Target, the archaeal small ribosomal subunit protein uS5: MAEEVPVSNVEEWKPRTKIGQLVKEGKITSIKELYARNMSIAEPEIIDVLLPNMKYEVIDIGMVQKQTDAGELSRYKVLVVMGNYDGYVSIGVGKSKQLRVAIQKAIRDAKMHVIPVRRGCGSWECTCGESHSLPFLVSGKSGSAEVVLRPAPKGTGLVAGGVLKTLLTYAGIKDVWSFSRGETRTTDNFIMAGYRALYNTYKFVTPVDWARRR

Starting design, a 65-residue minibinder: GPYSNLTEEEKEELFRLLLKKDLREIKIYVPSKTDEQIIEIAKRMFEFFLREGYTKEQIREFINQ

The two are predicted to dock like this:
């Protein structure tokens, strides 16, 4: 179930980066300007100002631990998906002894990893002109996991399982076929592979890629 | 498991206590998780404790925090 993303108090925010200063001063008013200038989101408050309608969902809760002679430090590891259902999506990871704090850290982490997702109608069976799917096939890898996303005609729905379907939903994709390869039980790698595939919707076609066209 | 000093009865008791903690805490902070999802989370947490060689006392310390 989607939850509202907590929004920080912008008036009390003291930016630590030049990008943050520009956003607070109102000199950058659209997140598209950041991506056009290849600027990074180094402060979560940048997203709070530029994309205030984000939602999130906890997709995994696990443990991380380092065993020591002095005792054991058990920490929750929380994985979240965040997005606006309309072309912007992220994933975040948080770790803490307290579950509540791990969730808060994951949300903060996700705000700094928001990416634009290019949508379109790239299926050969569909000429509707609406941005319900992807404009072309994309893929992503993380560890041994690989995710391939293929445009699908209107009405297909999200042919994807588990956390990948959640990621696609938060990105605002309505119709897509997905294929997974490798280790999918490691949720981190699986969702990161999906995230990287979506990242490639804007990072596509170089002169090298054209030369390799087959 | 092969690296655990825990009896099967101790494992069963510790898992039930861990599950009780997870059902309470996860329902508070992630109310959208179903009981079945929380059970799977607890199973993975317990498998982690056994795989990493945690003692009974260490597991109880986590449960009681």
């Amino acid at each position: 179930m989607a939850e509202e993303v907590p929004v920080s108090n912008v008036e009390e925010w003291k930016p630590r980066t030049k990008i943050g200063q520009l956003v607070k001063e109102g000199k950058i008013t659209s997140i598209k300007e950041l991506y056009a200038r290849n600027m990074s989101i180094a402060e979560p408050e940048i997203i709070d100002v530029l994309l205030p309608n984000m939602k999130y969902e906890v997709i995994d809760i696990g443990m991380v631990q380092k065993q020591t002679d002095a005792g054991e430090l058990s920490r929750y590891k929380v994985l979240v998906v965040m997005g606006n259902y309309d072309g912007y999506v992220s994933i975040g990871v948080g770790k803490s002894k307290q579950l509540r704090v791990a969730i808060q850290k994951a949300i903060r982490d996700a705000k700094m990893h928001v990416i634009p997702v290019r949508r379109g109608c790239g299926s050969w069976e569909c000429t509707c002109g609406e941005s319900h799917s992807l404009p072309f096939l994309v893929s992503g890898k993380s560890g041994s996991a690989e995710v391939v996303l293929r445009p699908a005609p209107k009405g297909t729905g999200l042919v994807a399982g588990g956390v990948l379907k959640t990621l696609l939903t938060y990105a605002g994709i309505k119709d897509v076929w997905s294929f997974s390869r490798g280790e999918t039980r490691t949720t981190d790698n699986f969702i990161m592979a999906g995230y990287r595939a979506l990242y490639n919707t804007y990072k596509f076609v170089t002169p090298v890629d054209w030369a390799r066209r087959r | 498991g092969p690296y655990s000093n825990l009896t099967e009865e101790e494992k069963e008791e510790l898992f039930r206590l861990l599950l009780k903690k997870d059902l309470r805490e996860i329902k508070i902070y992630v109310p959208s998780k179903t009981d079945e999802q929380i059970i799977e989370i607890a199973k993975r947490m317990f498998e982690f404790f056994l795989r990493e060689g945690y003692t009974k006392e260490q597991i109880r310390e986590f449960i009681n925090q």

The site lies mainly on the target's strands, where hydrophobic V58, I61, M63, V64 and Y76 are accompanied by polar D60, Q65, E72 and S74. It extends to target K97, the helix bearing L99 and R100, and the N-terminus.

The binder starts with three helices engaged. Helix 1 contributes E25, I26 and Y29, helix 2 contributes I41, R44, M45 and F48, and helix 3 contributes F62. Its loops add V30, S32, K33, Y54 and a terminal Q65, distinct from the target's Q65. All structures and outcomes here come from computation, with nothing measured by experiment. Each mutant is made from and compared with the working design, the best one so far.

What does F48W do in binder helix 2?

Result: F48W is favored by the calculation and enters the working design. The phenylalanine lies against target M63, V64 and Q65. Tryptophan keeps these contacts and also reaches target S74, so the larger ring probably helps by covering more of the strand surface.

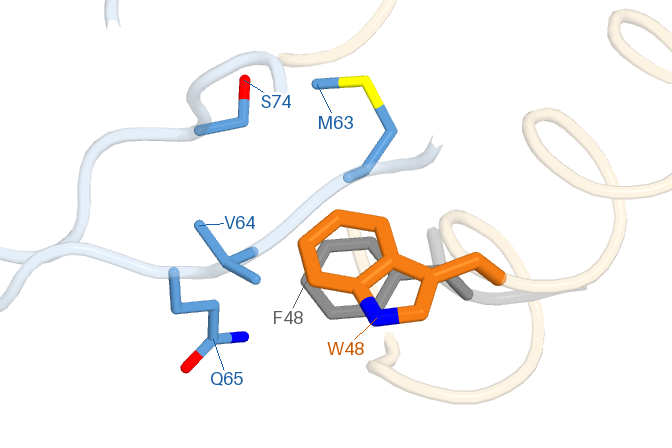
F48W beside target M63, V64, Q65 and S74, with the old side chain gray, the new one orange and target residues blue. In every panel, a dashed line is a polar contact in that particular model; the text counts only contacts that most of the models share.

How does K21L/Y54W fare, changing helix 1 and the loop after helix 2?

Result: This mutant is a far poorer predicted binder. Beforehand, binder K21 only grazes target Y76, while binder Y54 hydrogen-bonds to target Q65 and rests on S74. Afterward, no reliable binding arrangement emerges. The bulkier tryptophan may fit badly, but the two mutations cannot be judged separately.

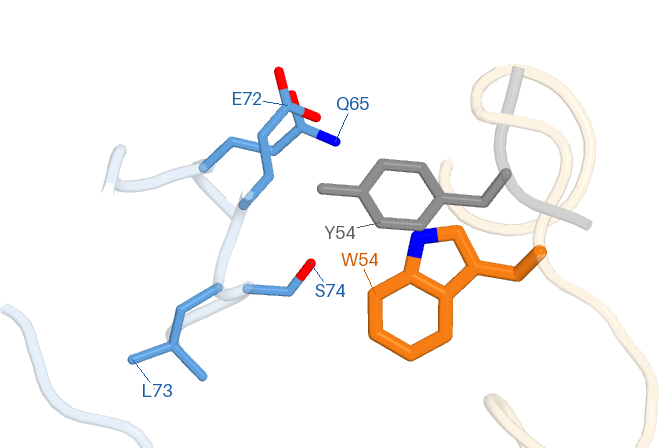
Y54W with target Q65, E72, L73 and S74.

What if K33E reverses a charge in the loop after helix 1?

Result: The calculation strongly disfavors it. Binder K33 hydrogen-bonds to the backbone of target V58, and with glutamate the complex cannot be modelled with confidence. A carboxylate cannot replace lysine as a hydrogen-bond donor, which may be part of the reason.

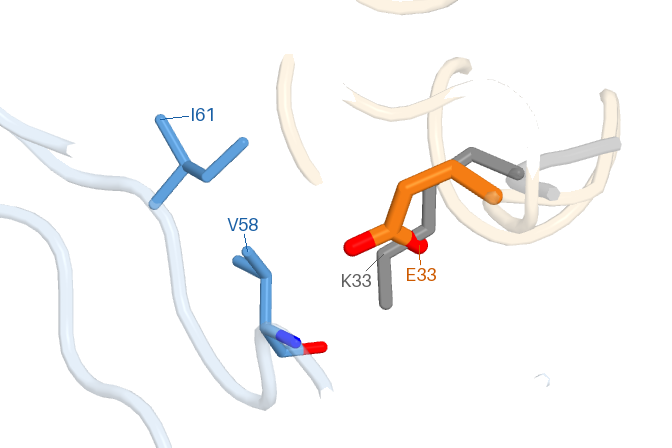
K33E near target V58 and I61.

What comes of Y54M, which trades a ring for a flexible side chain?

Result: Predicted affinity is about unchanged, and the working design keeps Y54. Methionine gives up the hydrogen bond to target Q65 and only brushes that residue and S74. Meanwhile, the binder's own Q65 settles against target K97. Either this compensates, or the tyrosine contributes little to begin with.

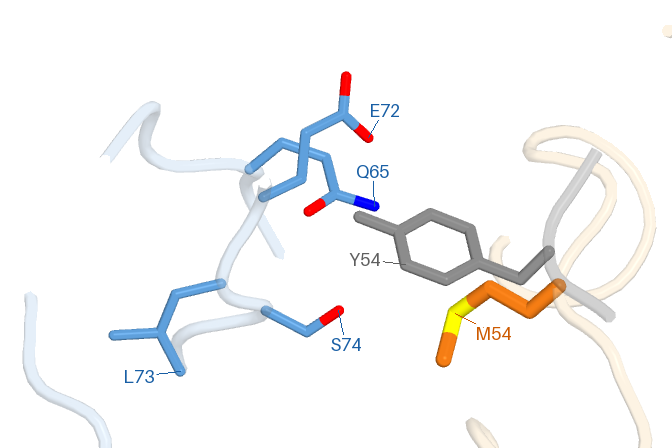
Y54M alongside target Q65, E72, L73 and S74.

How does the loop after helix 1 respond to P31T?

Result: P31T is expected to reduce affinity sharply. Binder P31 makes only glancing contact with target E3, yet the mutant has no dependable placement on the target. That contact does not explain so large an effect. Proline restricts the backbone, so it may hold the loop in a shape that presents binder V30, S32 and K33.

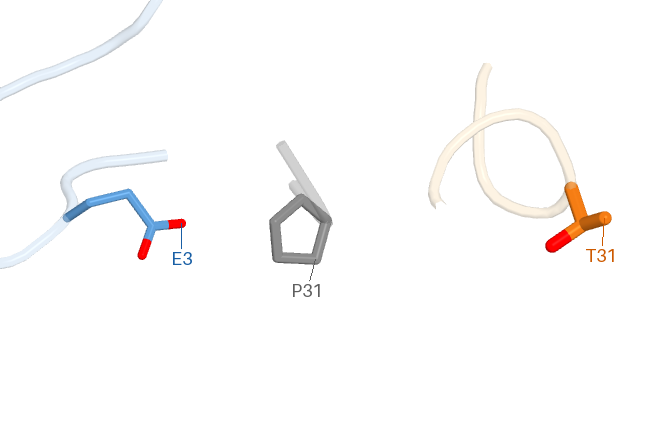
P31T near target E3, with the mutant laid onto the earlier design's pose.

What happens with F62Q in helix 3?

Result: F62Q is strongly disfavored by the calculation. The phenylalanine ring sits against target M63 and Y76, whereas glutamine hydrogen-bonds to target S74. Binder M45 gains contact with target Y76, and binder Q65 with target K97, but binder Y54 loses its bond to target Q65. The new contacts apparently cannot make up for removing a ring from this hydrophobic patch.

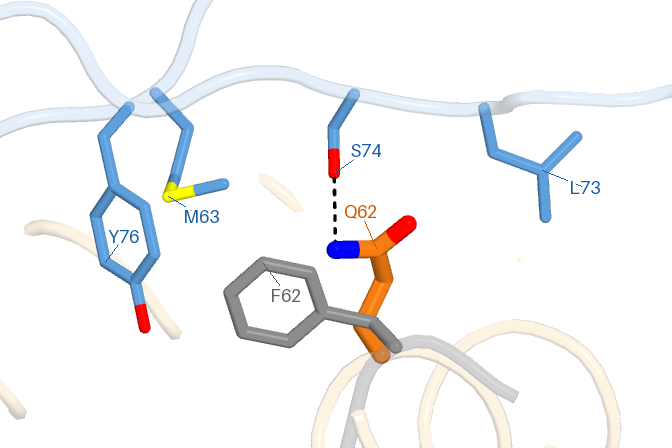
F62Q among target M63, L73, S74 and Y76.

What is the effect of R44Q/F62Y, spanning helices 2 and 3?

Result: The pair makes a much poorer predicted binder. In the working design, R44 forms a salt bridge with target D60, and F62 meets target M63 and Y76. The mutant's position is too uncertain to assign contacts. Losing the charge, adding a hydroxyl to a hydrophobic contact, or both could be responsible.

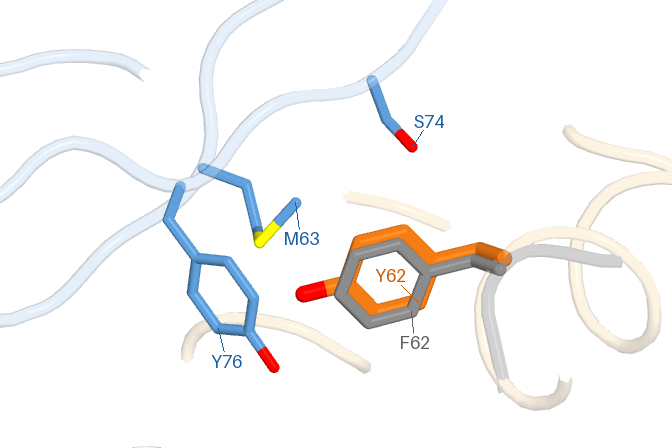
F62Y with target M63, S74 and Y76, the mutant superimposed on the earlier design's pose.

Where does W48T, a small polar side chain in helix 2, leave the design?

Result: W48T is expected to reduce affinity, so tryptophan stays. Its ring spans target M63, V64, Q65 and S74, while threonine scarcely reaches M63. Binder K21, M45 and F62 pick up contacts with target Y76, G62 and S74, respectively, but these seem insufficient to replace the broad aromatic surface.

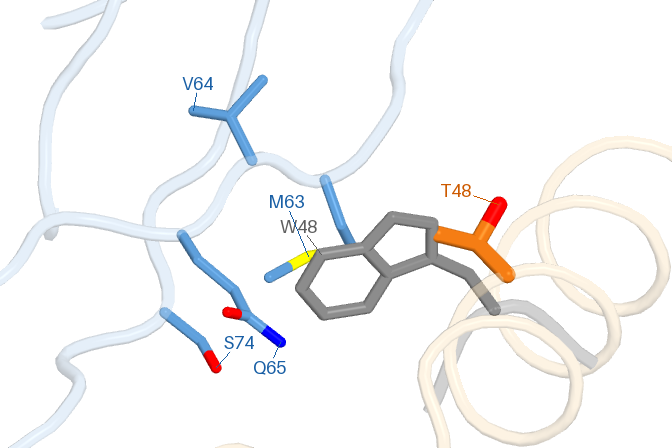
W48T facing target M63, V64, Q65 and S74.

How does R44K/F62M compare with the working design?

Result: It is a poorer predicted binder. Binder K44 lies against target M63, where arginine paired with target D60. Binder M62 contacts target Q98 in place of M63 and Y76. Binder M45 gains target Y76, and binder Y54 loses its hydrogen bond to target Q65. These changes suggest a shifted interface, though this mutant alone cannot show which mutation causes it.

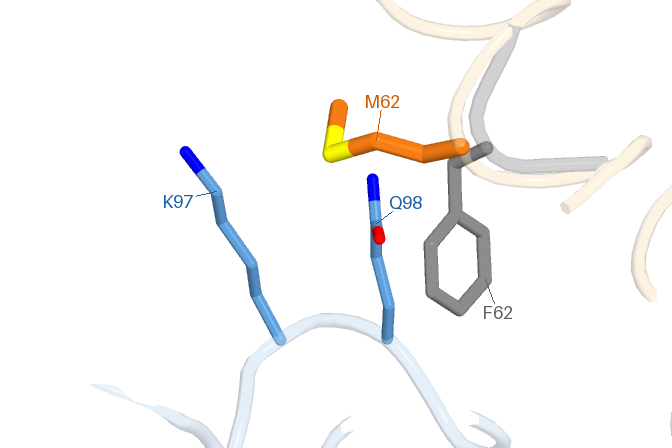
F62M near target K97 and Q98, with the old binder laid onto the new pose.

What about K33R, which keeps the loop's positive charge?

Result: A large reduction in affinity is predicted. Lysine's hydrogen bond to the backbone of target V58 gives way to a complex with no trustworthy arrangement. Since both arginine and glutamate fare badly, charge alone seems insufficient, and the size and bonding geometry of lysine probably matter.

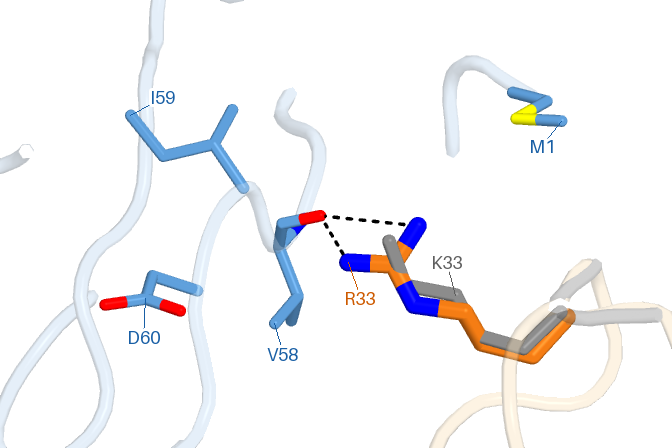
K33R with target M1, V58, I59 and D60.

What does R44K do on its own?

Result: The calculation has no real preference, and R44 is retained. Lysine preserves the salt bridge with target D60 and adds a hydrogen bond to the backbone of target I61, while binder Y54 loses its bond to target Q65. Either positive residue appears to serve. This points to F62M, alone or in combination, as the liability in R44K/F62M.

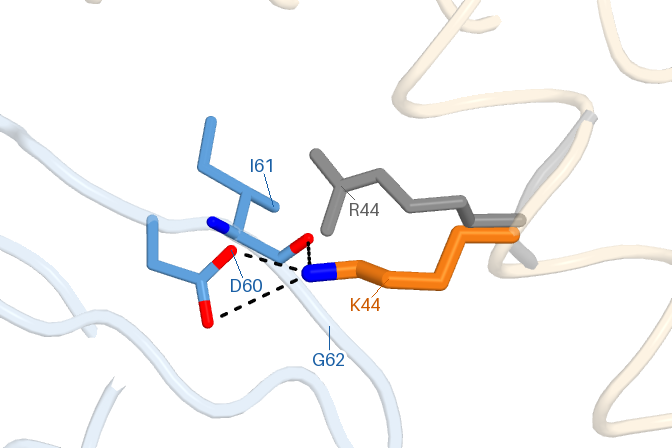
R44K beside target D60, I61 and G62.

Does I41V in helix 2 make a difference?

Result: I41V is disfavored by the calculation. Both isoleucine and valine touch target I61, so no lost partner explains the outcome. Valine is one carbon smaller and may fill the space less snugly, either at the interface or within the binder.

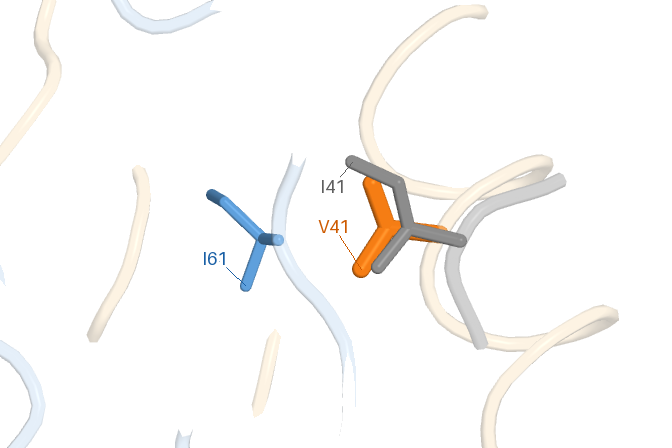
I41V next to target I61.

What follows from Y54K in the loop after helix 2?

Result: Y54K is expected to enhance affinity and joins F48W in the working design. Lysine gives up tyrosine's contact with target S74, but keeps a hydrogen bond to target Q65 and adds a salt bridge with target E72. Binder F62 now reaches target S74. Given that uncharged methionine changes little here, the charge pair is the likely benefit.

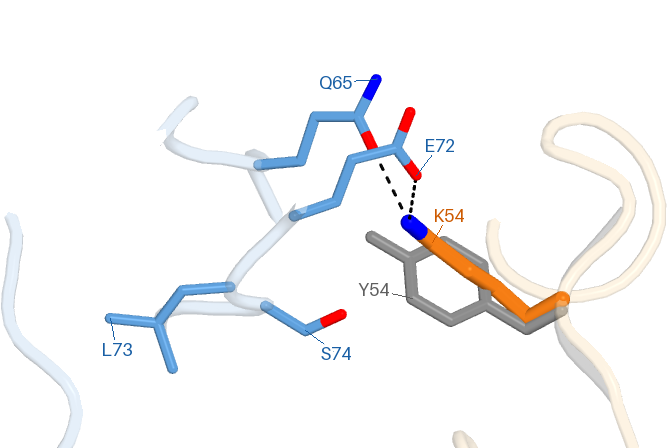
Y54K with target Q65, E72, L73 and S74.

How does D22S/M45H, in helices 1 and 2, turn out?

Result: The mutant is a better predicted binder, and both mutations are carried forward. Binder D22 only skims target Y76, and serine has no lasting target contact. Binder M45 leans on target M63, whereas histidine fits against target I61, G62, M63 and Y76 and hydrogen-bonds to the I61 backbone. A flat ring with polar nitrogens plausibly suits the backbone left accessible beside a glycine, but neither mutation is tested alone, so the gain belongs to the pair.

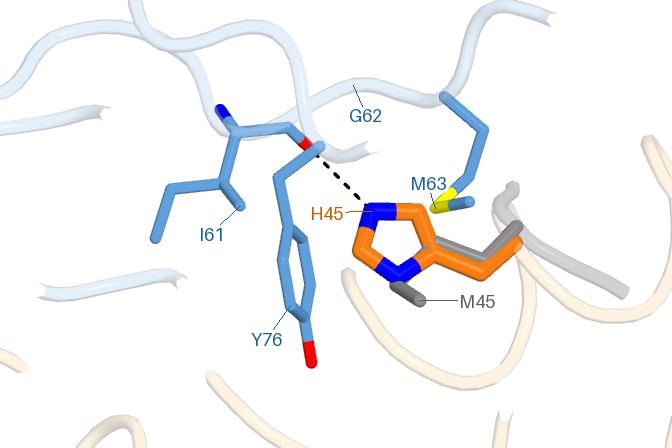
M45H among target I61, G62, M63 and Y76.

What is the outcome of T55S, next to binder K54?

Result: Expected affinity stays about the same, and the working design keeps T55. Neither threonine nor serine makes a persistent contact with the target, consistent with a methyl group that matters little in this loop.

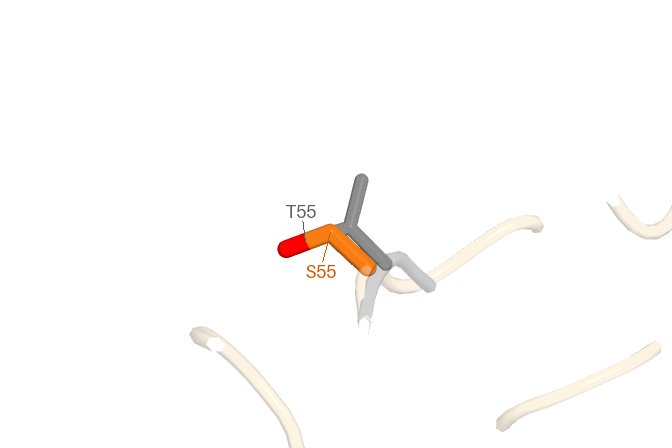
T55S, with no target residue close enough to be drawn.

Which design comes out best overall?

The best carries D22S/M45H/F48W/Y54K. It is a far better predicted binder than the starting design, and its interface is modelled with confidence.

Final sequence: GPYSNLTEEEKEELFRLLLKKSLREIKIYVPSKTDEQIIEIAKRHFEWFLREGKTKEQIREFINQ

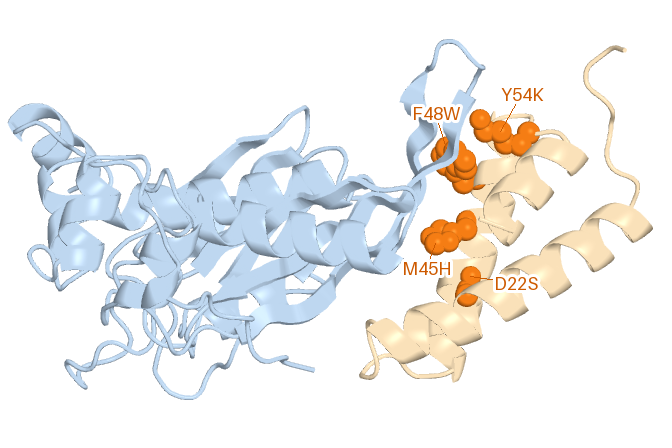
The whole final complex, with the target pale blue, the binder pale orange and the side chains that differ from the start as orange spheres.

What does this target want from a binder?

The predictions favor broad ring contacts around target M63. Binder position 48 does best with tryptophan, ahead of phenylalanine or threonine, and position 62 with phenylalanine against target M63, S74 and Y76. Histidine at 45, introduced with serine at 22, adds further coverage, and isoleucine is preferred to valine at 41. In the final model, binder H45 and W48 also hydrogen-bond to the backbone of target I61 and M63, respectively.

Around this center, the predictions favor positive side chains: lysine at binder 54 for target E72 and Q65, arginine or lysine at 44 for target D60, and specifically lysine at 33 for the backbone of target V58. Binder E25, I26, Y29, V30, S32, F49 and Q65 complete the modelled interface, though their preferences are untested.

The calculation argues against shrinking binder positions 41 or 48, replacing the ring at 62 with glutamine or, probably, methionine, and disturbing P31 or K33 in the first loop, where even a mutation that preserves charge carries a large predicted cost.